A stretch of β-sheet is an awkward thing to bind. It offers little in the way of a pocket, so a partner has to work with backbone hydrogen bonds and a fairly flat spread of side chains, some greasy and some charged. That is the problem posed by this site on a TonB-dependent hemin and ferrichrome receptor from the Klebsiella/Raoultella group.

The target sequence, which may be just one domain of the receptor: MTVAGGDEFLRGILVYSRRDGQETENNSGTVDAYPANWHSDAFLASGIWQPNDEHKLTSTFDYYHKTNHTHYDTRDSSGNSTIGTANQTSQTRRWGLSLKDDWTPMNDYLDSVSTKIYYQHTEAHDWTYMPDSVTRRMQTVNSNYDTDTRACRPRWRKPRAATI

The starting design, a 65-residue minibinder: QLLIIIYMNGGNVKIFFADDDDEAKKALKEALKEFLEDDDDDDDDEDILRAFRRFLSQRYGDDFQ

A model of the two together, with the target as the first chain:
């Protein structure tokens, strides 16, 4: 083992963003909406680390979250409520992680080897509290979606001819 | 609305803070430029640039670099 675990060069950046929004009017002309509100948090981290002369590691992590709340109360042409209330909560969450190792072997057969690992998770959840169209009883309708993605991508580069 | 950026390079740490969209875009672009200025590896830059472009577009609707 010829790699020293001494000094390493490390650079990093972290970004956090929070945004809030509110709608006082629905884009539909047939539905009277109370304020729809949303908030979203996002995070991004990236780093570059070279622990030795042969390896350089690059990583990126991102996170995104959004929650949207909408309340509906529909009215007829006389201003009376016709459907009653419906409450919807939508949540979207995503995160992703990538890690890349750039290896520079000290031999005559390879100039560099690059290996990248990627992992992503996405989920979406909808929750709607509304009357059933037949029974008129209040009910909760849930919809859930989850997806995972993984990839590994090696790359390599052959040595160039030496110049004397 | 709130943006916080923490940038570290060796022993140096910088913190950017913004609560306005225009200042947030400016701060993020400046921080990215400084973060990448010392890097010679284009492949590392490409991945990081893609992540930042996606972040800017998602949060502020701006597609730039």
């Amino acid at each position: 083992m010829t790699v020293a675990g001494g000094d390493e060069f490390l650079r990093g950046i972290l970004v956090y963003s929070r945004r809030d929004g509110q709608e006082t009017e629905n884009n539909s002309g047939t539905v009277d909406a109370y304020p729809a509100n949303w908030h979203s948090d996002a995070f991004l981290a990236s780093g570059i680390w070279q622990p030795n002369d042969e390896h350089k590691l690059t990583s990126t992590f991102d996170y995104y979250h959004k929650t949207n709340h909408t309340h509906y109360d529909t009215r007829d042409s006389s201003g009376n409520s016709t459907i009653g209330t419906a409450n919807q909560t939508s949540q979207t969450r995503r995160w992703g992680l990538s890690l890349k190792d750039d290896w520079t072997p000290m031999n005559d057969y390879l100039d560099s080897v690059s290996t990248k690992i990627y992992y992503q998770h996405t989920e979406a959840h909808d929750w709607t509290y509304m009357p059933d169209s037949v029974t008129r009883r209040m009910q909760t309708v849930n919809s859930n979606y989850d997806t995972d993605t993984r990839a590994c991508r090696p790359r390599w580069r052959k040595p160039r001819a030496a110049t004397i | 609305q709130l943006l916080i950026i923490i940038y570290m390079n060796g022993g140096n740490v910088k913190i950017f803070f913004a609560d306005d969209d225009d200042e947030a875009k400016k701060a993020l672009k400046e921080a990215l430029k400084e973060f990448l200025e010392d890097d010679d590896d284009d492949d590392d830059d490409e991945d990081i640039l893609r992540a930042f472009r996606r972040f800017l577009s998602q949060r502020y609707g701006d597609d730039f670099q």

All the structures and binding effects here come from computation, not from measurement.

The binder lays its first strand alongside target residues Leu10 to Arg18, while two helices and the acidic loop between them cover the face of the sheet. Each mutant is made from the template, meaning the best design so far, and compared with it. Mutations always refer to the binder.

## A longer acid in the loop

Does D44E give the target a stronger partner? No, the prediction is an equivalent one. The binder's Asp44 forms a salt bridge with target Lys56 and a hydrogen bond with Thr58, close to the like charge of Asp102. Glutamate keeps the bridge and rests against Lys56, giving up both the hydrogen bond and the unfavorable neighbor, perhaps an even trade.

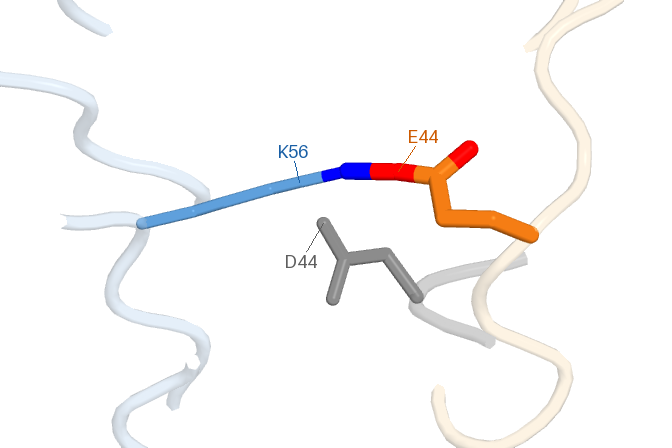
D44E beside target Lys56, with the old binder laid onto the new pose, the old side chain in gray, the new one in orange and the target in blue. Throughout, dashed lines are the polar contacts of just the one model drawn; a bond that most other predictions lack is treated as absent in the text.

## Arginine to glutamine in the second helix

Does R59Q hurt or help binding? It is predicted to help. The binder's Arg59 hydrogen-bonds to the side chains and backbones of target Ser17 and Ser40, and lies against Arg19 and Ala42. Glutamine preserves all of this without putting a positive charge beside Arg19, a plausible reason for the gain. Elsewhere, new backbone hydrogen bonds link binder Leu2 to target Ser17 and binder Gln58 to target Tyr64. This mutant becomes the template.

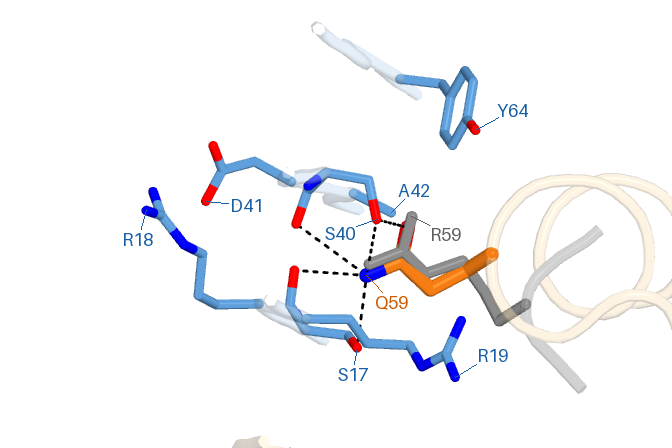
R59Q among target Ser17, Arg19, Ser40 and Ala42.

## Glycine in the loop

Can D38G be regarded as beneficial? No, it looks inconsequential in the model. The binder's Asp38 only grazes target Arg11, and so does glycine. An acid that has no steady salt bridge seems to have little to lose.

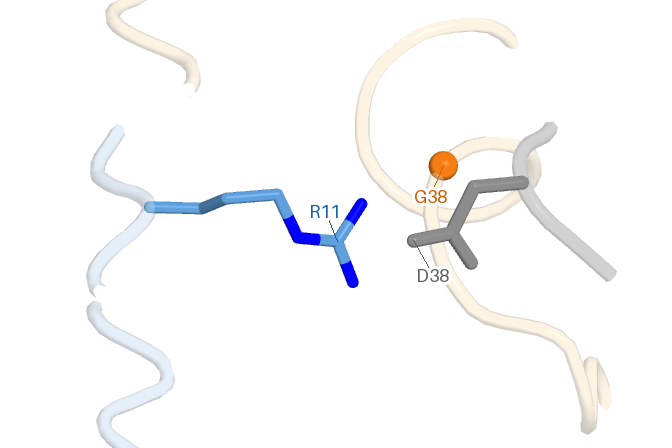
D38G near target Arg11.

## Threonine and leucine together

Would D20T+Q58L compromise the binder's hold? Probably not, as the predicted hold stays about the same. Binder position 20 has no consistent contact with the target before or after. In the second helix, Leu58 leans on target Tyr64 and hydrogen-bonds to it through the backbone, just as Gln58 does. Neither interaction needs the glutamine's amide.

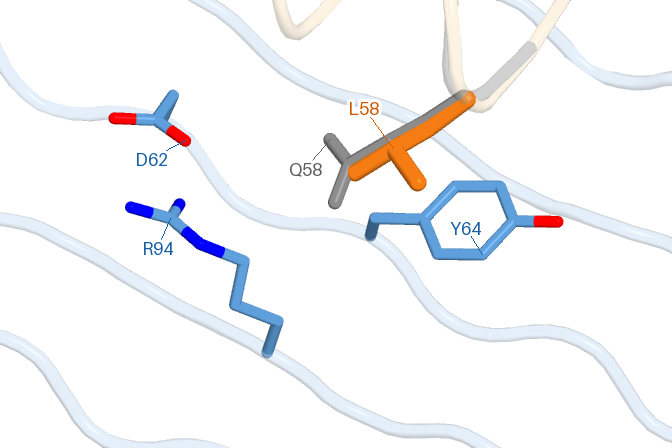
Q58L with target Asp62, Tyr64 and Arg94.

## Methionine at position 58

Is the Q58M mutant a stronger partner for the target? No, it is computed to be on a par with the template. Methionine stays against target Tyr64 and reaches Arg94, but the backbone hydrogen bond to Tyr64 goes. Binder Asp44 also picks up a salt bridge with target Lys100. These shifts apparently add up to very little.

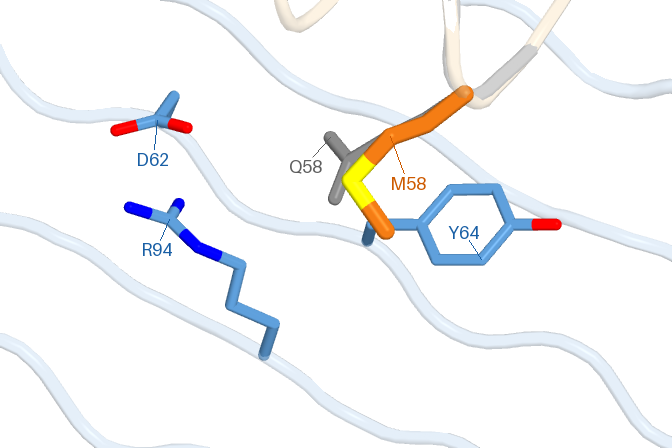
Q58M with target Asp62, Tyr64 and Arg94.

## Glutamate at 44, now with Gln59

Does D44E help or hurt on the current template? Neither, according to the prediction. Both acids lie against target Lys56 and form a salt bridge with it. This time the glutamate also comes near the target's Asp102, but the extra length brings no clear gain or penalty.

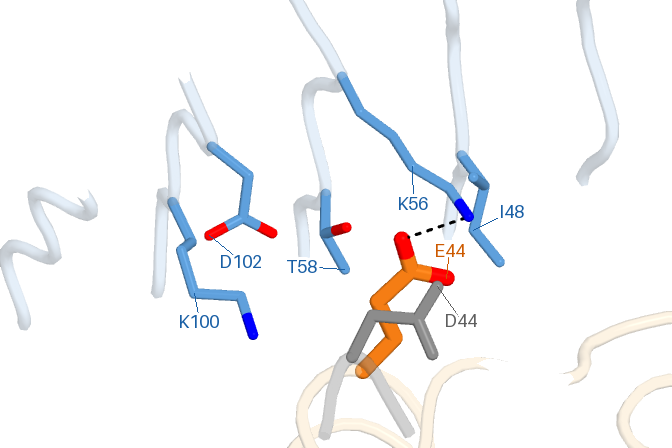
D44E with target Lys56, Thr58, Lys100 and Asp102.

## A change in each helix

Is F35Y+Q59L beneficial for engaging the target? No, it is predicted to be severely detrimental. The binder's Phe35, in the first helix, covers target Arg11, Gly12, Ile13 and Ile48. Tyrosine keeps those contacts and adds hydrogen bonds to Ser46 and the Gly47 backbone. Leu59 still touches target Ser17 and Arg19, but loses the glutamine's hydrogen bonds to Ser17 and Ser40.

Leaving those polar groups without a partner is a likely cause, and would mean that neutrality alone is not enough at position 59. The tyrosine could share the blame, since neither mutation is tested alone.

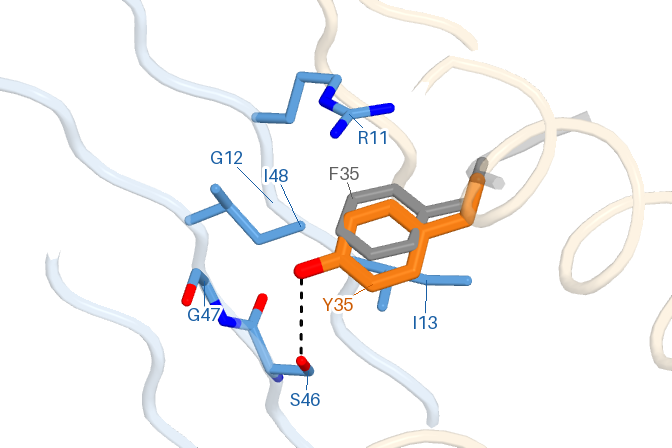
F35Y with target Arg11, Gly12, Ile13, Ser46, Gly47 and Ile48.

## A change in each strand

Is I6Q+I15L likely to loosen the binder's hold? Yes, the modelled hold weakens. Binder residue 6 pairs with the backbone of target Leu14 as either isoleucine or glutamine, and residue 15, on the second strand, has no lasting target contact in either form. The contacts don't explain the drop. Isoleucine favors β-strands, so replacing both might unsettle the binder's own sheet.

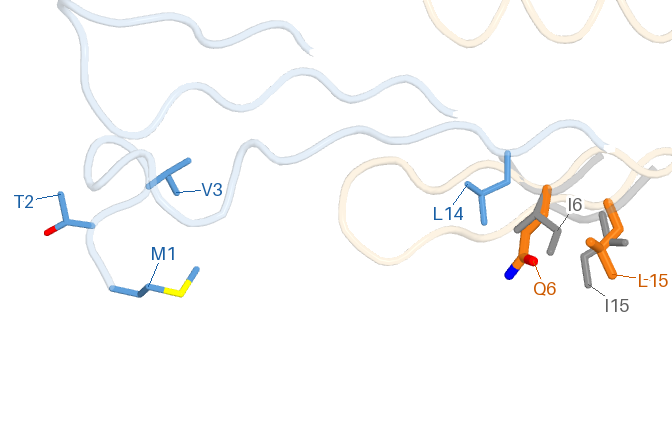
I6Q+I15L with target Met1, Thr2, Val3 and Leu14.

## Two β-branched residues

Does I15T+Q58V make a stronger partner? No, the two designs are predicted to be comparable. The binder's Thr15 stays clear of the target, as isoleucine does, and Val58 retains both the side-chain contact and the backbone hydrogen bond with target Tyr64. Even a short hydrocarbon appears to serve there.

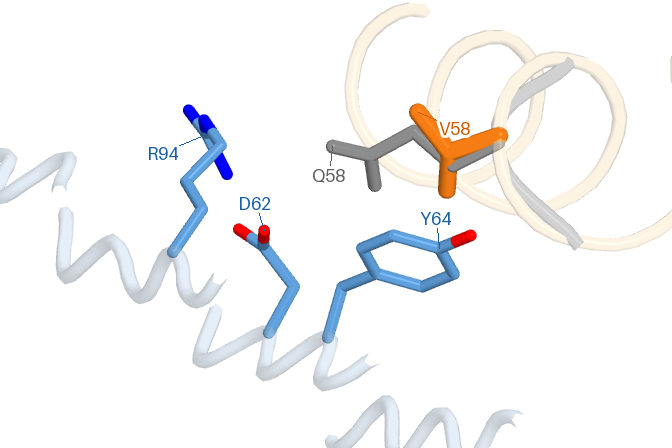
Q58V with target Asp62, Tyr64 and Arg94.

## Histidine in the pairing strand

Is M8H a help or a hindrance? Neither, the model suggests. The binder's Met8 hydrogen-bonds to target Gly12 backbone to backbone, and histidine does the same. Next door, binder Tyr7 gains a contact with target Ile13, to no evident advantage.

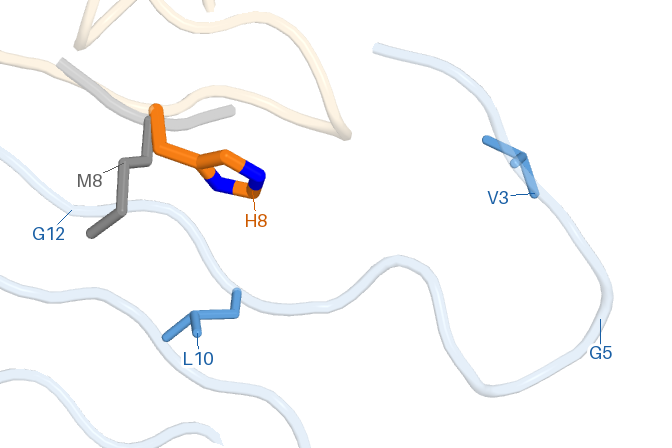
M8H with target Val3, Gly5, Leu10 and Gly12.

## Lysine and leucine together

Does I4K+Q58L count as beneficial? No, its computed effect is negligible. Like isoleucine, the binder's Lys4 pairs with the backbone of target Tyr16, an interaction that can carry on despite the new charge. Leu58 remains against target Tyr64, this time without the backbone hydrogen bond.

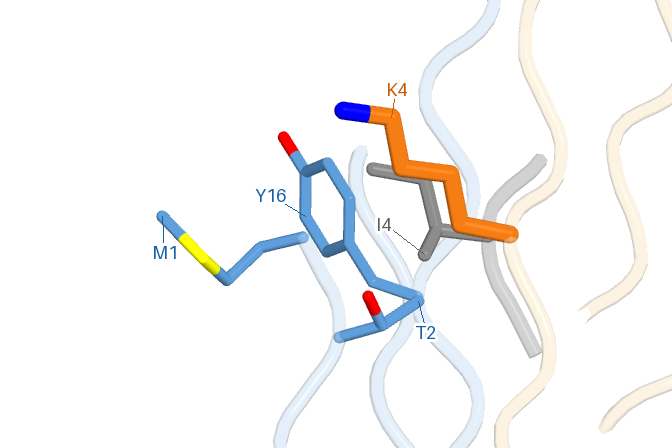
I4K with target Met1, Thr2 and Tyr16.

## A neutral residue at 44

Would D44T weaken the binder's grip? That seems unlikely, with the predicted grip about unchanged. Threonine gives up the salt bridge to target Lys56 and instead nestles against Ile48, Lys56 and Thr58, while binder Asp47 finds a bridge to target Lys100. Either the new contacts compensate or the original bridge is worth little.

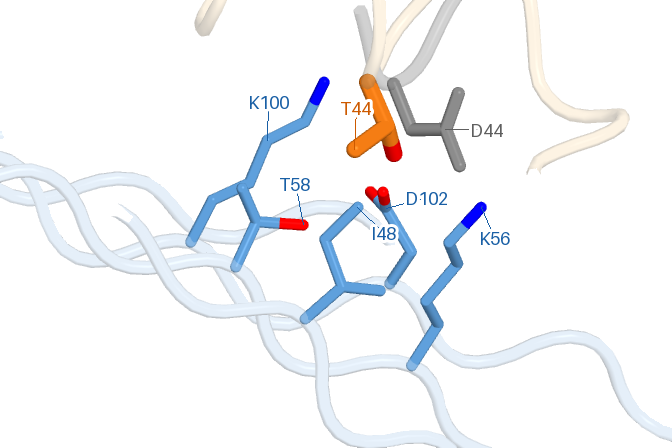
D44T with target Ile48, Lys56, Thr58, Lys100 and Asp102.

## Lysine at position 5

Does I5K offer the target a stronger partner? No, a weaker one is predicted. The binder's Ile5 sits against target Ile13 and Val15, whereas lysine leaves both and merely brushes Leu14. Hydrogen bonds from binder Gln1 to target Arg19 and from binder Leu2 to target Ser17 also disappear.

Side chains along a strand point to alternate faces. That probably explains why lysine is tolerated at position 4 but costly here, where it replaces a hydrocarbon facing a greasy patch.

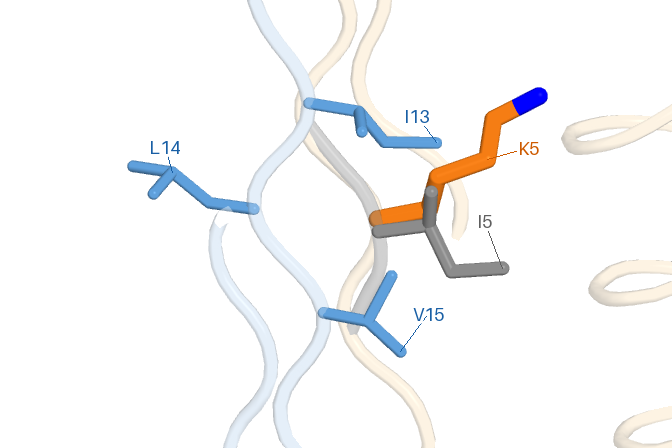
I5K with target Ile13, Leu14 and Val15.

## Phenylalanine and asparagine together

Does I4F+R54N help binding or hurt it? The prediction is that it hurts. The binder's Phe4 keeps the backbone pairing with target Tyr16. In the second helix, Arg54 lies against target Arg94 despite their like charges, and the shorter asparagine makes no sustained target contact. Binder Ile48 also slips off target Ser46, and binder Tyr60 loses its packing against Ser17.

The arginine's reach may be worth more than its repulsion costs, but the bulky phenylalanine could also be responsible.

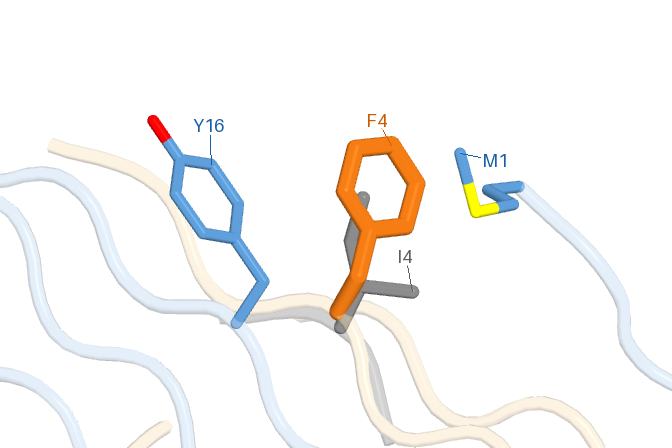
I4F with target Met1 and Tyr16.

## A pair of serines

Can M8S+A51S be called beneficial? No, it makes little difference to predicted binding. The binder's Ser8 maintains the backbone pairing with target Gly12. In the second helix, Ala51 rests on target Thr60, while serine only skims Thr60 and Leu44. That small contact does not seem essential.

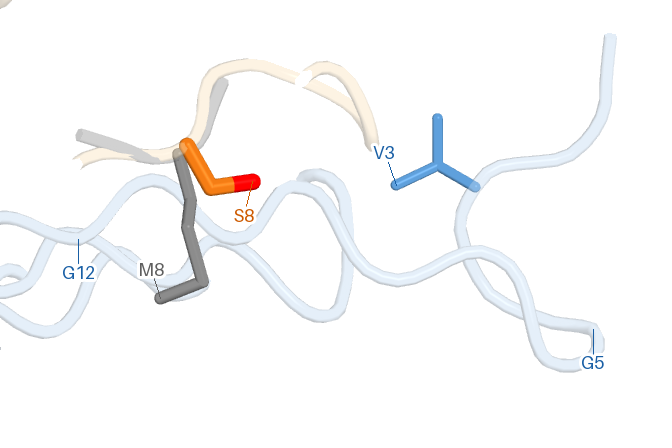
M8S with target Val3, Gly5 and Gly12.

## An acid at position 2

Would L2D put the binder's hold at risk? Probably not, since the computed hold is much the same. The binder's Asp2 keeps the backbone pairing with target Arg18 but loses leucine's backbone hydrogen bond to Ser17. It forms no salt bridge with Arg18, a reminder that neighboring opposite charges do not necessarily pair.

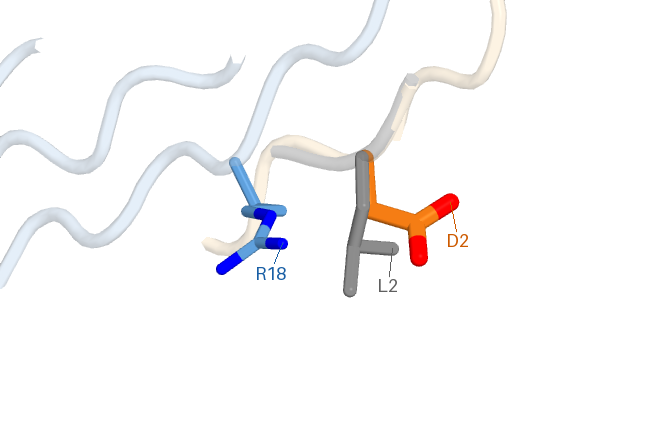
L2D beside target Arg18.

## Both ends of the first strand

Does Q1S+N9D give the target a stronger partner? Yes, it is predicted to. The binder's Asn9 already lies against target Arg11, and aspartate, almost the same shape, adds a salt bridge there. Binder Tyr7 settles against target Arg11 and Ile13, and the backbone of binder Glu34 hydrogen-bonds to Arg11. At the other end, Ser1 gives up glutamine's hydrogen bonds to target Arg19 and Asp20.

The closer fit around Arg11 is the more obvious explanation, although the two mutations are never separated. Both are carried forward.

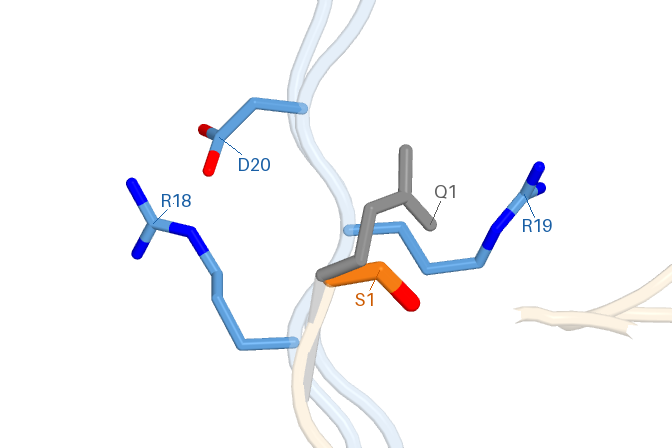
Q1S with target Arg18, Arg19 and Asp20.

## What this target wants

The best design overall combines Q1S+N9D+R59Q. It is predicted to bind far better than the starting design, with a confidently modelled interface.

Its sequence: SLLIIIYMDGGNVKIFFADDDDEAKKALKEALKEFLEDDDDDDDDEDILRAFRRFLSQQYGDDFQ

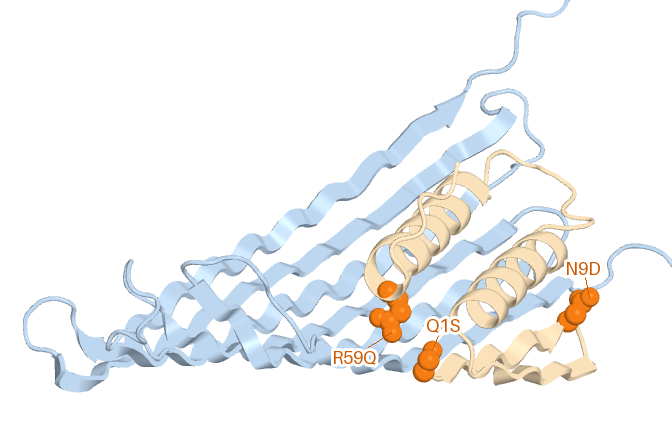
The final complex, with the target in pale blue, the binder in pale orange and the side chains that differ from the start as orange spheres.

The predictions favor a binder that extends the target's sheet, with binder residues 2, 4, 6, 8 and 10 pairing through their backbones. Positions 2, 4 and 8 accept quite different side chains, though I6Q+I15L and I4F+R54N counsel some caution in the strands. Position 5 appears to need a hydrophobic side chain against target Ile13 and Val15, so avoid a charge there. Binder Phe35, Phe52 and Phe55 cover the same greasy region, out to target Leu44 and Ile48, although none is tested alone.

Around the target's arginines, the predictions favor matching the local chemistry. Binder position 59 does best with glutamine, which hydrogen-bonds to target Ser17 and Ser40 without crowding Arg19 with positive charge. The leucine that drops those bonds belongs to a mutant, F35Y+Q59L, predicted to bind far worse. Near target Arg11, an aspartate at binder position 9 is favored, at least alongside Ser1. Binder Arg54, which forms a salt bridge with target Asp62 in the final model, is safer left in place. Binder positions 38, 44 and 58 offer the most freedom, as none of the substitutions tried there clearly shifts predicted binding.